# Fitting an antibody to the BON domain of OsmY

An arginine in a surface loop stands out at this binding site, offering both a positive charge to pair with and a long side chain to pack against. It belongs to the target, the BON domain of osmotically-inducible protein Y (OsmY) from Escherichia coli. The binder is an antibody Fv. Every structure and binding outcome here is computed, not measured.

Target sequence: GDTATTSEIKAKLLADDIVPSRHVKVETTDGVVQLSGTVDSQAQSDRAESIAKAVDGVKSVKNDLKTK

Starting design: VH: EVQLLESGGGLVQPGGSLRLSCAASGFTISEYDMSWVRQAPGKGLEWVSSIMSDDDDTYYADSVKGRFTISRDNSKNTLYLQMNSLRAEDTAVYYCAREKNSDSGYSSGMDVWGQGTTVTVSS VL: QAVLTQPASLSASPGASASLTCTLRSGINVGGLSIYWYQQKPGSPPQYLLRYFSDSNKQQGSGVPSRFSGSKDASANAGILLISGLQSEDEADYYCMIEHRGADVFGGGTKLTVL

Predicted complex (target, then binder):
Amino acid sequence: GDTATTSEIKAKLLADDIVPSRHVKVETTDGVVQLSGTVDSQAQSDRAESIAKAVDGVKSVKNDLKTK
Amino acid sequence: EVQLLESGGGLVQPGGSLRLSCAASGFTISEYDMSWVRQAPGKGLEWVSSIMSDDDDTYYADSVKGRFTISRDNSKNTLYLQMNSLRAEDTAVYYCAREKNSDSGYSSGMDVWGQGTTVTVSS
Amino acid sequence: QAVLTQPASLSASPGASASLTCTLRSGINVGGLSIYWYQQKPGSPPQYLLRYFSDSNKQQGSGVPSRFSGSKDASANAGILLISGLQSEDEADYYCMIEHRGADVFGGGTKLTVL
Repeated sequence: GDTATTSEIKAKLLADDIVPSRHVKVETTDGVVQLSGTVDSQAQSDRAESIAKAVDGVKSVKNDLKTK
Repeated sequence: EVQLLESGGGLVQPGGSLRLSCAASGFTISEYDMSWVRQAPGKGLEWVSSIMSDDDDTYYADSVKGRFTISRDNSKNTLYLQMNSLRAEDTAVYYCAREKNSDSGYSSGMDVWGQGTTVTVSS
Repeated sequence: QAVLTQPASLSASPGASASLTCTLRSGINVGGLSIYWYQQKPGSPPQYLLRYFSDSNKQQGSGVPSRFSGSKDASANAGILLISGLQSEDEADYYCMIEHRGADVFGGGTKLTVL
């Protein structure tokens, strides 16, 4: 369900070498994932989105991450 | 004036417990990410734990997971580190540190540090 | 292999410049990360100096003189702290730090001696 999807996305973000994952907030509602918070660059934002999209159960990702 | 003041350090035997406190003044602790960082005698800095301002998520170094718990009491403007099952390698000066919250989108690193409190774990 | 590697010591003369390196483990690209720098004098807590991601994305710590600056050497996979116009009070330990896999990771520190 949505809780398991959120947990898997957060685990994959924590395993990434580049994304500042503690600053990326993940909420999932009916398979729609919202990413929010602040990262250092657009590349980090795109990378976080790609990680979330790859998780089973994700229908779409709304990427609201801001860059410093 | 922005200040952090640690307390609660002391001498404890292996397997014992201590709770460290970090009293904040001059700012509201709930608005900032807060961290504990330790330094063993003659050694470098080692991050221990952080608590995030926006959702209170907590993070721990592998060396302390399952033994240490970070928390804060916003009504007392105080950060805590509960340390259980202490080991000799936990001997260090423990600092609390503030990281400027990313509410405006920026981190300024650990911009305020306390003076530290010493924990000695020895038979 | 350590995530961050710093030389243990470095010496430089008053008025000269010191270039302190912070090398990332192979496989972690310095170009994609903010590098944080801290100074620690004996008997004192660390003090934040600066963060460097790029020339357009950096931050100087409050009250830190502009003679402290950050950069990166992509070919060496390293963050760089440059201290120009060295003064005797710059003698200290210097630590780099990154956020990596949910942790804050410090380098081992460099002891800078000003002779």

Numbering runs sequentially along each chain and follows no antibody scheme. Binder residues are labelled heavy or light, and unlabelled residues are the target's.

At the start, Arg22 forms salt bridges with light Glu99 and light Asp104, while heavy Met52 and heavy Tyr59 lie against it. Each trial alters the template, meaning the best design so far, and is compared with it.

## Trial 1: heavy G105L/Y106P, light G32Y

Heavy Gly105 grazes Thr38 and Lys68, heavy Tyr106 rests against Lys68, and light Gly32 makes a backbone hydrogen bond to Gln44. The variant's predicted affinity is similar to the template's, so the template stays.

Heavy Leu105 meets Thr38, heavy Pro106 settles among Pro20, His23, Val39 and Asp40, and light Tyr32 adds packing against Ile18 and Ala43. Extra contact evidently need not improve a design.

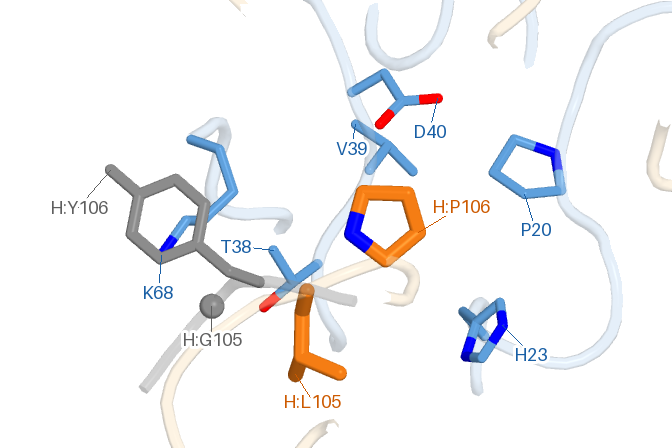
Heavy Y106P/G105L near Pro20, His23, Thr38 and Lys68, with the old binder overlaid on the new pose, old side chains gray, new ones orange and target residues blue. Each close-up shows one of several predicted models, with close polar atoms joined by dashes; the text goes by what most predictions agree on, which may be fewer bonds.

## Trial 2: heavy M52Q

Heavy Met52, in CDR-H2, lies against Arg22. The binder with M52Q is predicted to underperform the template and is set aside.

Glutamine keeps the packing and adds a hydrogen bond to the Arg22 backbone. A polar amide must shed water to enter an interface, and the new bond may not repay that cost.

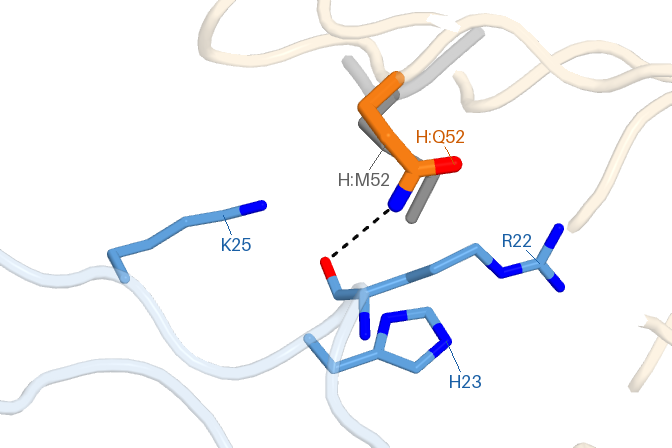
Heavy M52Q beside Arg22, His23 and Lys25.

## Trial 3: heavy M52L/S102P/G105D

Heavy Met52 contacts Arg22, while in CDR-H3 heavy Ser102 brushes Thr38 and heavy Gly105 brushes Thr38 and Lys68. These changes yield a binder modelled as equivalent to the template, and they are not kept.

Heavy Leu52 still lies against Arg22, heavy Pro102 meets His23, and heavy Asp105 hardly reaches Lys68. Heavy position 52 may prefer a nonpolar side chain, although the accompanying changes could mask leucine's own effect.

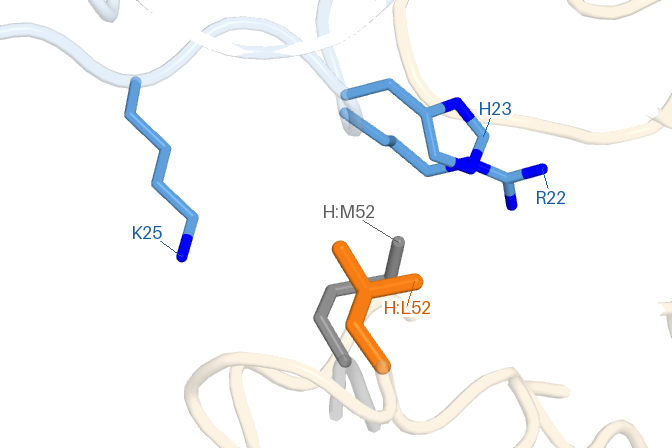
Heavy M52L beside Arg22, His23 and Lys25.

## Trial 4: heavy G105V, light G32Y/H100Y

Heavy Gly105 skims Thr38 and Lys68, light Gly32 bonds to Gln44, and light His100, in CDR-L3, packs against and hydrogen-bonds to Asp17. The variant is predicted to bind worse and is dropped.

Light Tyr100 preserves both interactions, light Tyr32 again meets Ile18 and Ala43, and heavy Val105 only grazes Lys68. These contacts do not explain the loss.

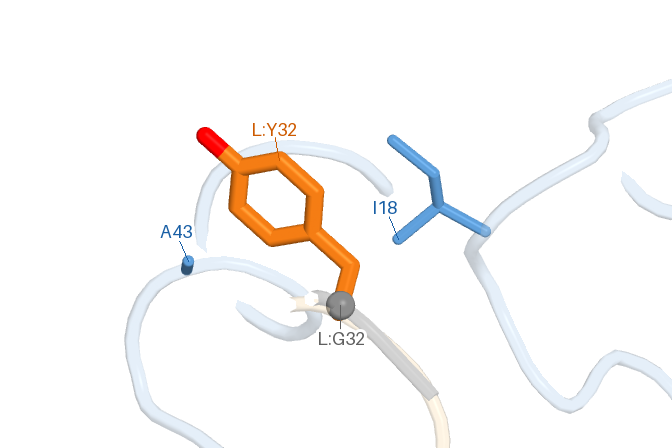
Light G32Y with Ile18 and Ala43.

## Trial 5: heavy G105W, light S34H/E99L

Heavy Gly105 has little contact, and light Ser34 hydrogen-bonds to Asp40. Light Glu99, in CDR-L3, engages the whole stretch from Pro20 to His23. Predicted affinity is far lower than the template's, and nothing is kept.

No reliable bound arrangement emerges, so new contacts cannot be read. Removing a charged partner of Arg22 is a plausible cause, but either of the bulkier replacements could contribute.

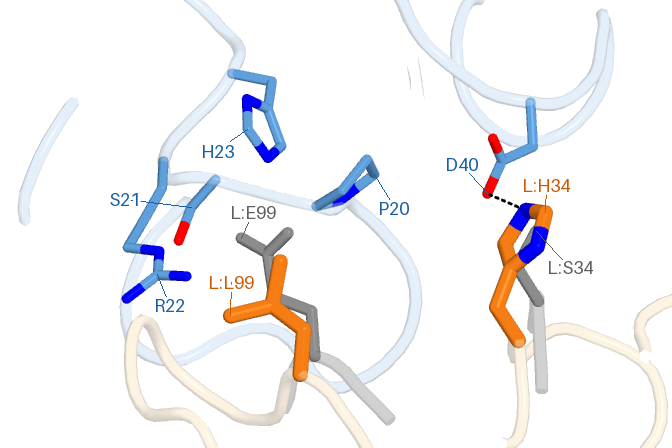
Light E99L/S34H with Pro20, Ser21, Arg22, His23 and Asp40.

## Trial 6: light F53Y

Light Phe53, in CDR-L2, rests against Asp40 and Ser41. The binder with F53Y is predicted to outbind the template and takes its place.

Tyrosine still packs against Ser41 and now hydrogen-bonds to it. The added hydroxyl probably explains the gain, giving a polar target residue a partner while preserving the ring.

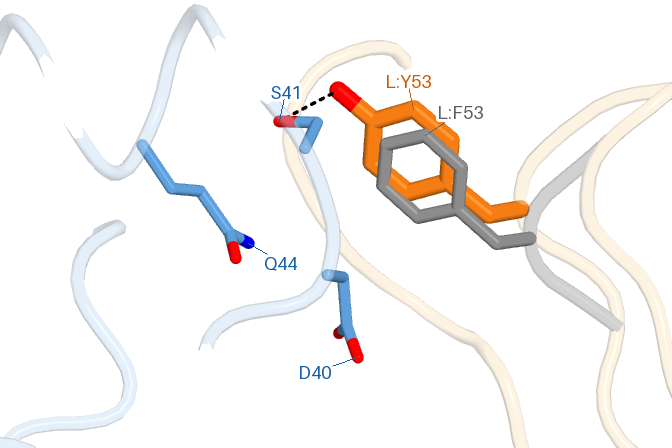
Light F53Y near Asp40, Ser41 and Gln44.

## Trial 7: light H100Y

In the new template, light His100 packs against Asp17. Applied alone, H100Y yields a looser binder in the prediction, so histidine stays.

Tyrosine both packs against and hydrogen-bonds to Asp17, but neighbouring light Glu99 loses its bond to the Arg22 backbone. The larger ring may fit this loop less well, which would also be consistent with trial 4.

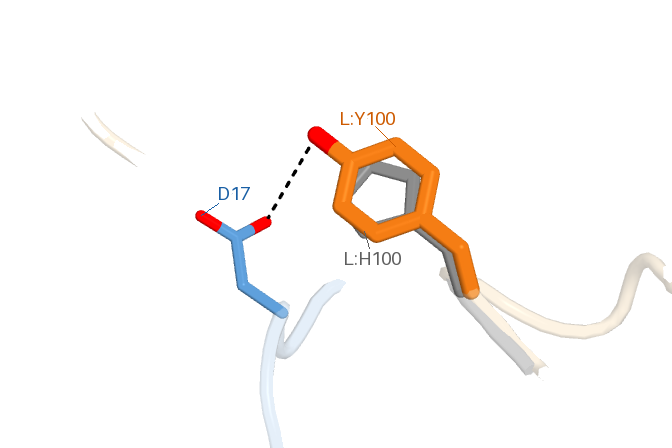
Light H100Y beside Asp17.

## Trial 8: heavy K100L

Heavy Lys100, in CDR-H3, lies against Thr38 and hydrogen-bonds to its backbone. The K100L variant is expected to bind about equally, leaving the template unchanged.

Leucine makes no lasting target contact. Some interactions with Arg22 disappear while bonds to Asp40 and Lys68 form elsewhere, so losses and gains may cancel.

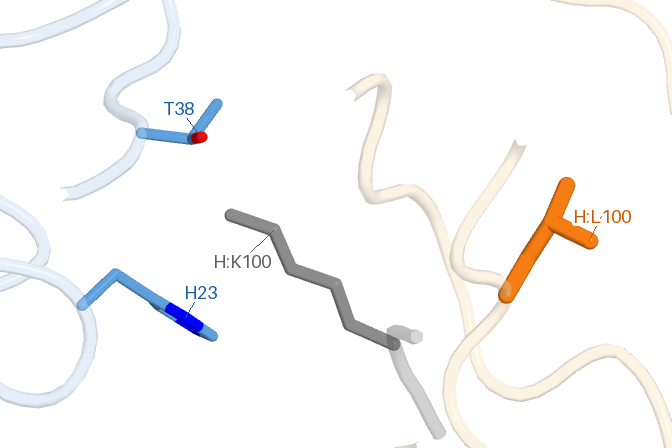
Heavy K100L with His23 and Thr38.

## Trial 9: heavy D55Q/Y59E, light G102D

In CDR-H2, heavy Asp55 forms a salt bridge with Lys25, and heavy Tyr59 covers Leu14 and Arg22. Light Gly102 grazes Leu14, Ser21 and Arg22. The variant's computed affinity is far lower, and it is discarded.

The pose is too uncertain to interpret. Losing a charge pair and an aromatic surface, or placing acids near nonpolar Leu14, could be costly, but these effects cannot be separated.

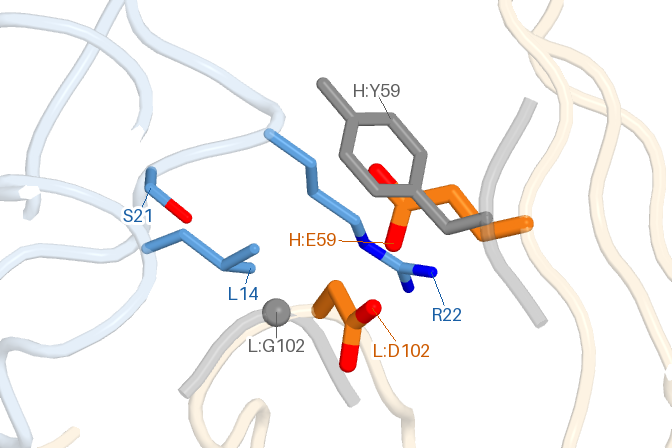
Heavy Y59E and light G102D with Leu14, Ser21 and Arg22.

## Trial 10: heavy S107N, light G32T/Y53E

Heavy Ser107 brushes Asp40, light Gly32 bonds to Gln44, and light Tyr53 holds Ser41. This binder is predicted to underperform the template by a wide margin and is not kept.

Heavy Asn107 meets Lys68, and light Thr32 makes backbone hydrogen bonds to Ser41 and Gln44. However, light Glu53 scarcely reaches Asp40 and Ser41, and light Leu33 leaves Ile18. Lost packing and repulsion from Asp40 are both plausible causes.

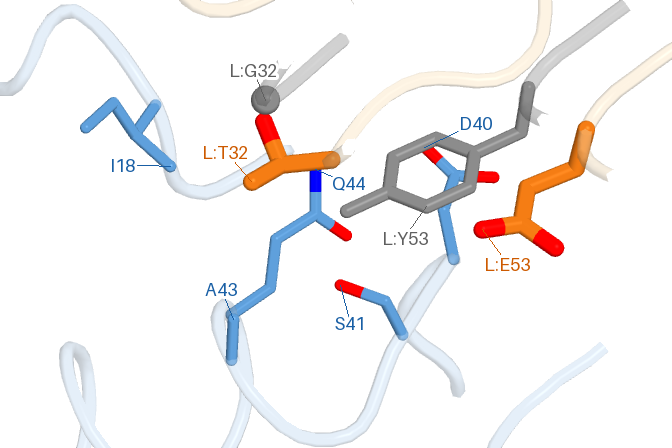
Light G32T/Y53E with Ile18, Asp40, Ser41 and Gln44.

## Trial 11: light L33N

Light Leu33, in CDR-L1, packs against Ile18. L33N is predicted to yield a far looser binder, so leucine stays.

Asparagine loses Ile18 and merely brushes Asp17, while CDR-L3 loses packing against Ala15 and Asp17. Since asparagine is close to leucine in size but polar, the likely lesson is that Ile18 needs a hydrophobic partner.

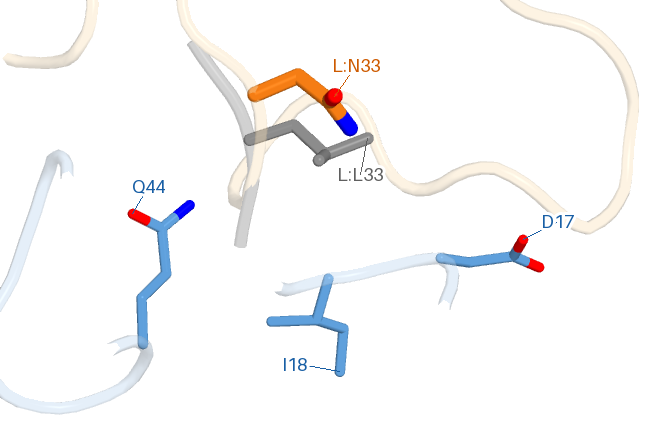
Light L33N near Asp17, Ile18 and Gln44.

## Trial 12: heavy D33Q/G105L, light R101K

Heavy Asp33, in CDR-H1, skims His23, and heavy Gly105 skims Thr38 and Lys68. Light Arg101 pairs with Asp17, packs against Ala15 and hydrogen-bonds to the Ala15 backbone. The variant is modelled as binding worse and is dropped.

Light Lys101 keeps the salt bridge but loses the backbone bond. Heavy Gln33 makes only glancing contact, and heavy Leu105 meets Lys66. Arginine's broader hydrogen-bonding group may matter, though this trial does not isolate it.

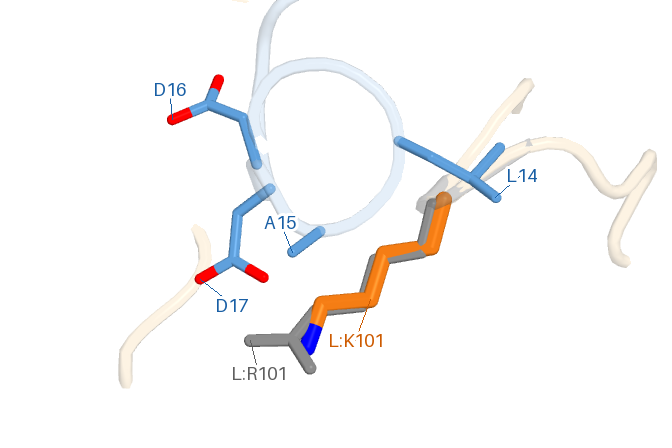
Light R101K with Leu14, Ala15, Asp16 and Asp17.

## Trial 13: light Y53N

Light Tyr53 packs against and hydrogen-bonds to Ser41. Variant Y53N has far lower predicted affinity than the template, so tyrosine remains.

Asparagine only brushes Asp40 and Ser41. It can form hydrogen bonds, but seems to lack the reach and packing surface that both phenylalanine and tyrosine provide.

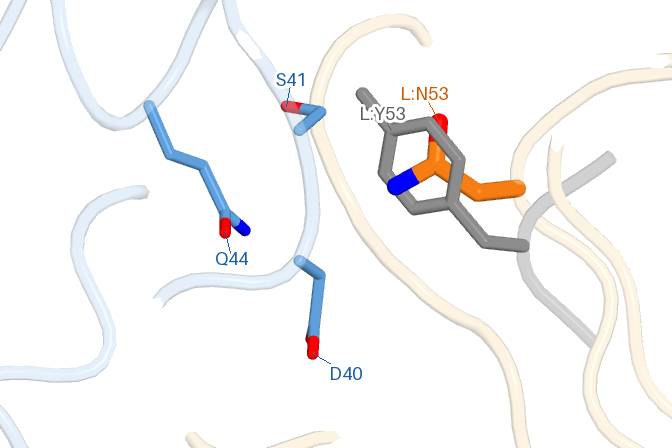
Light Y53N near Asp40, Ser41 and Gln44.

## Trial 14: light G102Q

Light Gly102, in CDR-L3, sits just within reach of Leu14, Ser21 and Arg22. The binder with G102Q is predicted to match the template and is not adopted.

Glutamine packs against Leu14, and the heavy chain gains contacts with His23. Light Glu99, however, loses hydrogen bonds to His23 and the Arg22 backbone. There appears to be room for a side chain, but no net benefit from this one.

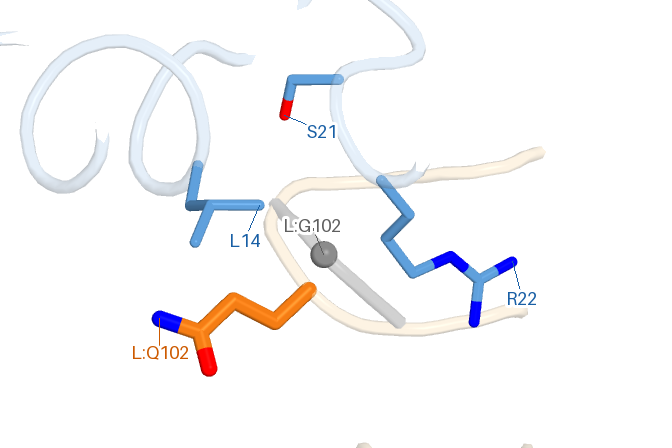
Light G102Q with Leu14, Ser21 and Arg22.

## Trial 15: light G32T

Light Gly32, in CDR-L1, makes a backbone hydrogen bond to Gln44. On its own, G32T yields a far looser binder in the model, so glycine stays.

Threonine keeps that bond and contacts Ile18, but light Leu33 loses Ile18, as in trial 10. Tyrosine at this position caused no such displacement, so the likely problem is threonine's branching close to the backbone more than its size.

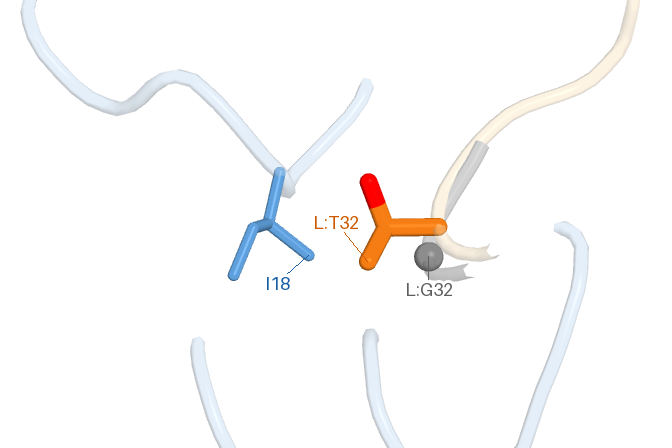
Light G32T beside Ile18.

## Trial 16: light S34R

Light Ser34, also in CDR-L1, hydrogen-bonds to Asp40. The prediction is that the S34R variant probably binds worse, and the template stands.

Arginine forms a salt bridge with Asp40, yet heavy Ser50 loses its bond to Arg22 and light Glu99 its bond to His23. Accommodating the long side chain may disturb the rest of the interface.

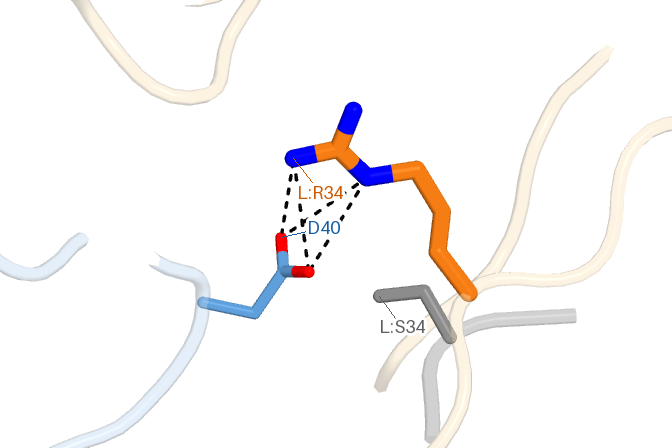
Light S34R beside Asp40.

## Trial 17: light E99Q

Light Glu99 forms a salt bridge with Arg22, packs against it and Pro20, and hydrogen-bonds to His23 and the Arg22 backbone. Variant E99Q has lower predicted affinity and is not kept.

Glutamine retains only the His23 bond. Because it has nearly the shape of glutamate, this comparison suggests that the negative charge holds the side chain in place against Arg22.

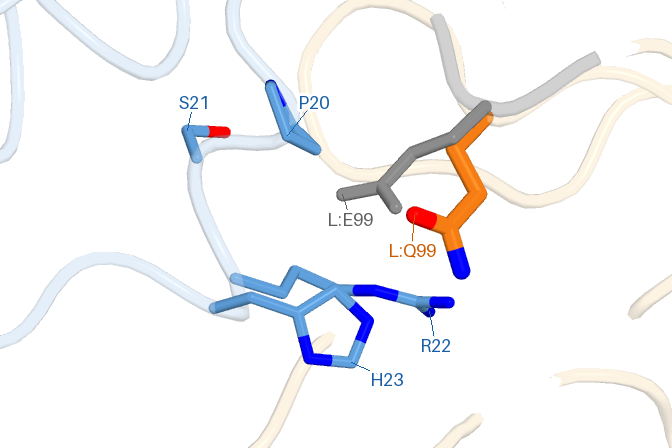
Light E99Q with Pro20, Ser21, Arg22 and His23.

## Trial 18: heavy G105L/Y106P, light G31E

In this template, heavy Gly105 grazes Thr38 and Lys68, heavy Tyr106 only skims Lys68, and light Gly31 has no stable contact. The binder with these changes is predicted to outbind the template slightly, and all are carried forward.

Heavy Leu105 packs against Lys68, while heavy Pro106 and light Glu31 form no persistent contact. Added packing or a stiffer CDR-H3 might help, but no single change can take the credit. The same heavy changes gave no gain alongside light G32Y in trial 1.

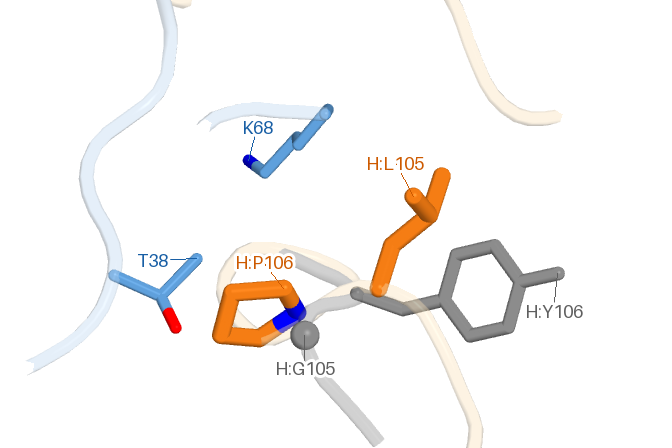
Heavy G105L/Y106P near Thr38 and Lys68, with the old binder overlaid on the new pose.

## Trial 19: heavy S102E

Heavy Ser102 now has no consistent contact with the target. S102E is predicted to yield a tighter binder, which becomes the template.

Glutamate itself only brushes Lys68. Elsewhere, heavy Glu99 gains a salt bridge with Arg22, heavy Asp33 bonds to His23, and heavy Leu105 reaches Thr38. Light Arg51 stops packing against the like-charged Lys68. The benefit may come from a repositioned CDR-H3 and from added negative charge near a positive patch.

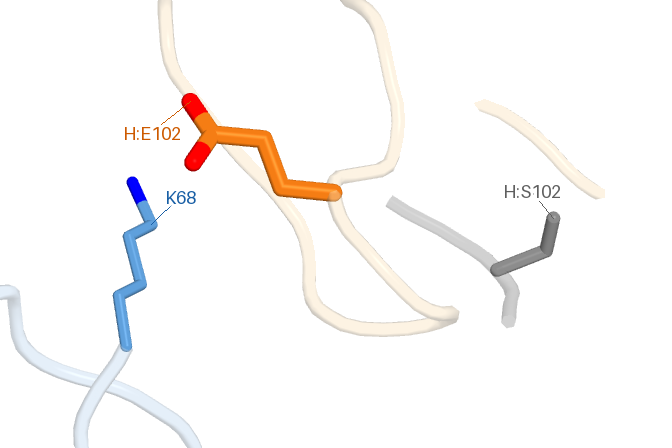
Heavy S102E near Lys68, with the old binder overlaid on the new pose.

## The best design

The best design combines heavy S102E/G105L/Y106P with light G31E/F53Y. It is predicted to bind far better than the starting design, and its interface is modelled with confidence.

Final sequence: VH: EVQLLESGGGLVQPGGSLRLSCAASGFTISEYDMSWVRQAPGKGLEWVSSIMSDDDDTYYADSVKGRFTISRDNSKNTLYLQMNSLRAEDTAVYYCAREKNEDSLPSSGMDVWGQGTTVTVSS VL: QAVLTQPASLSASPGASASLTCTLRSGINVEGLSIYWYQQKPGSPPQYLLRYYSDSNKQQGSGVPSRFSGSKDASANAGILLISGLQSEDEADYYCMIEHRGADVFGGGTKLTVL

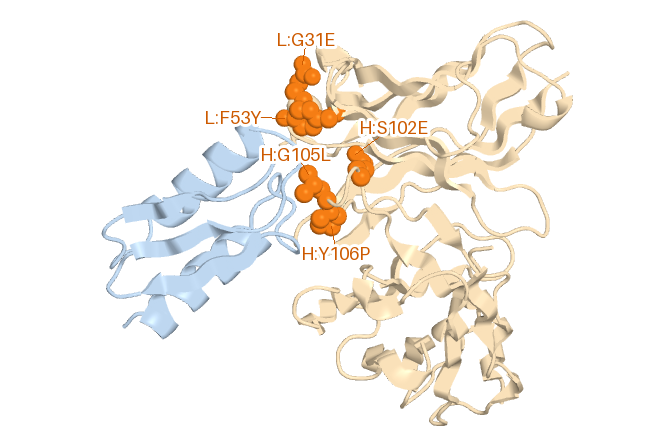
The whole final complex, with the target pale blue, the binder pale orange and side chains that differ from the start as orange spheres.

## What this target wants from a binder

Around Arg22, the predictions favor negative charge backed by nonpolar packing. Light Glu99, light Asp104 and heavy Glu99 supply the charge, while heavy Met52 and heavy Tyr59 supply the surface. Charge pairing continues on either side, with heavy Asp54 and heavy Asp55 facing Lys25 and light Arg101 facing Asp17, although these pairs are not tested individually.

In the light chain, the predictions favor hydrophobic leucine at position 33 against Ile18, glycine at 32, small polar serine at 34 and histidine at 100. Light position 53 does best with an aromatic ring that can also hydrogen-bond to Ser41. CDR-H3 is more tolerant, favoring glutamate at heavy position 102 and, tentatively, the combination that includes heavy Leu105 and heavy Pro106.

The predictions argue against polar amides in place of light Leu33, light Tyr53 or heavy Met52, threonine at light position 32, tyrosine at light position 100, and neutralizing light Glu99. They also favor caution over any new hydrogen bond or salt bridge that weakens the existing hold on Ile18 or Arg22.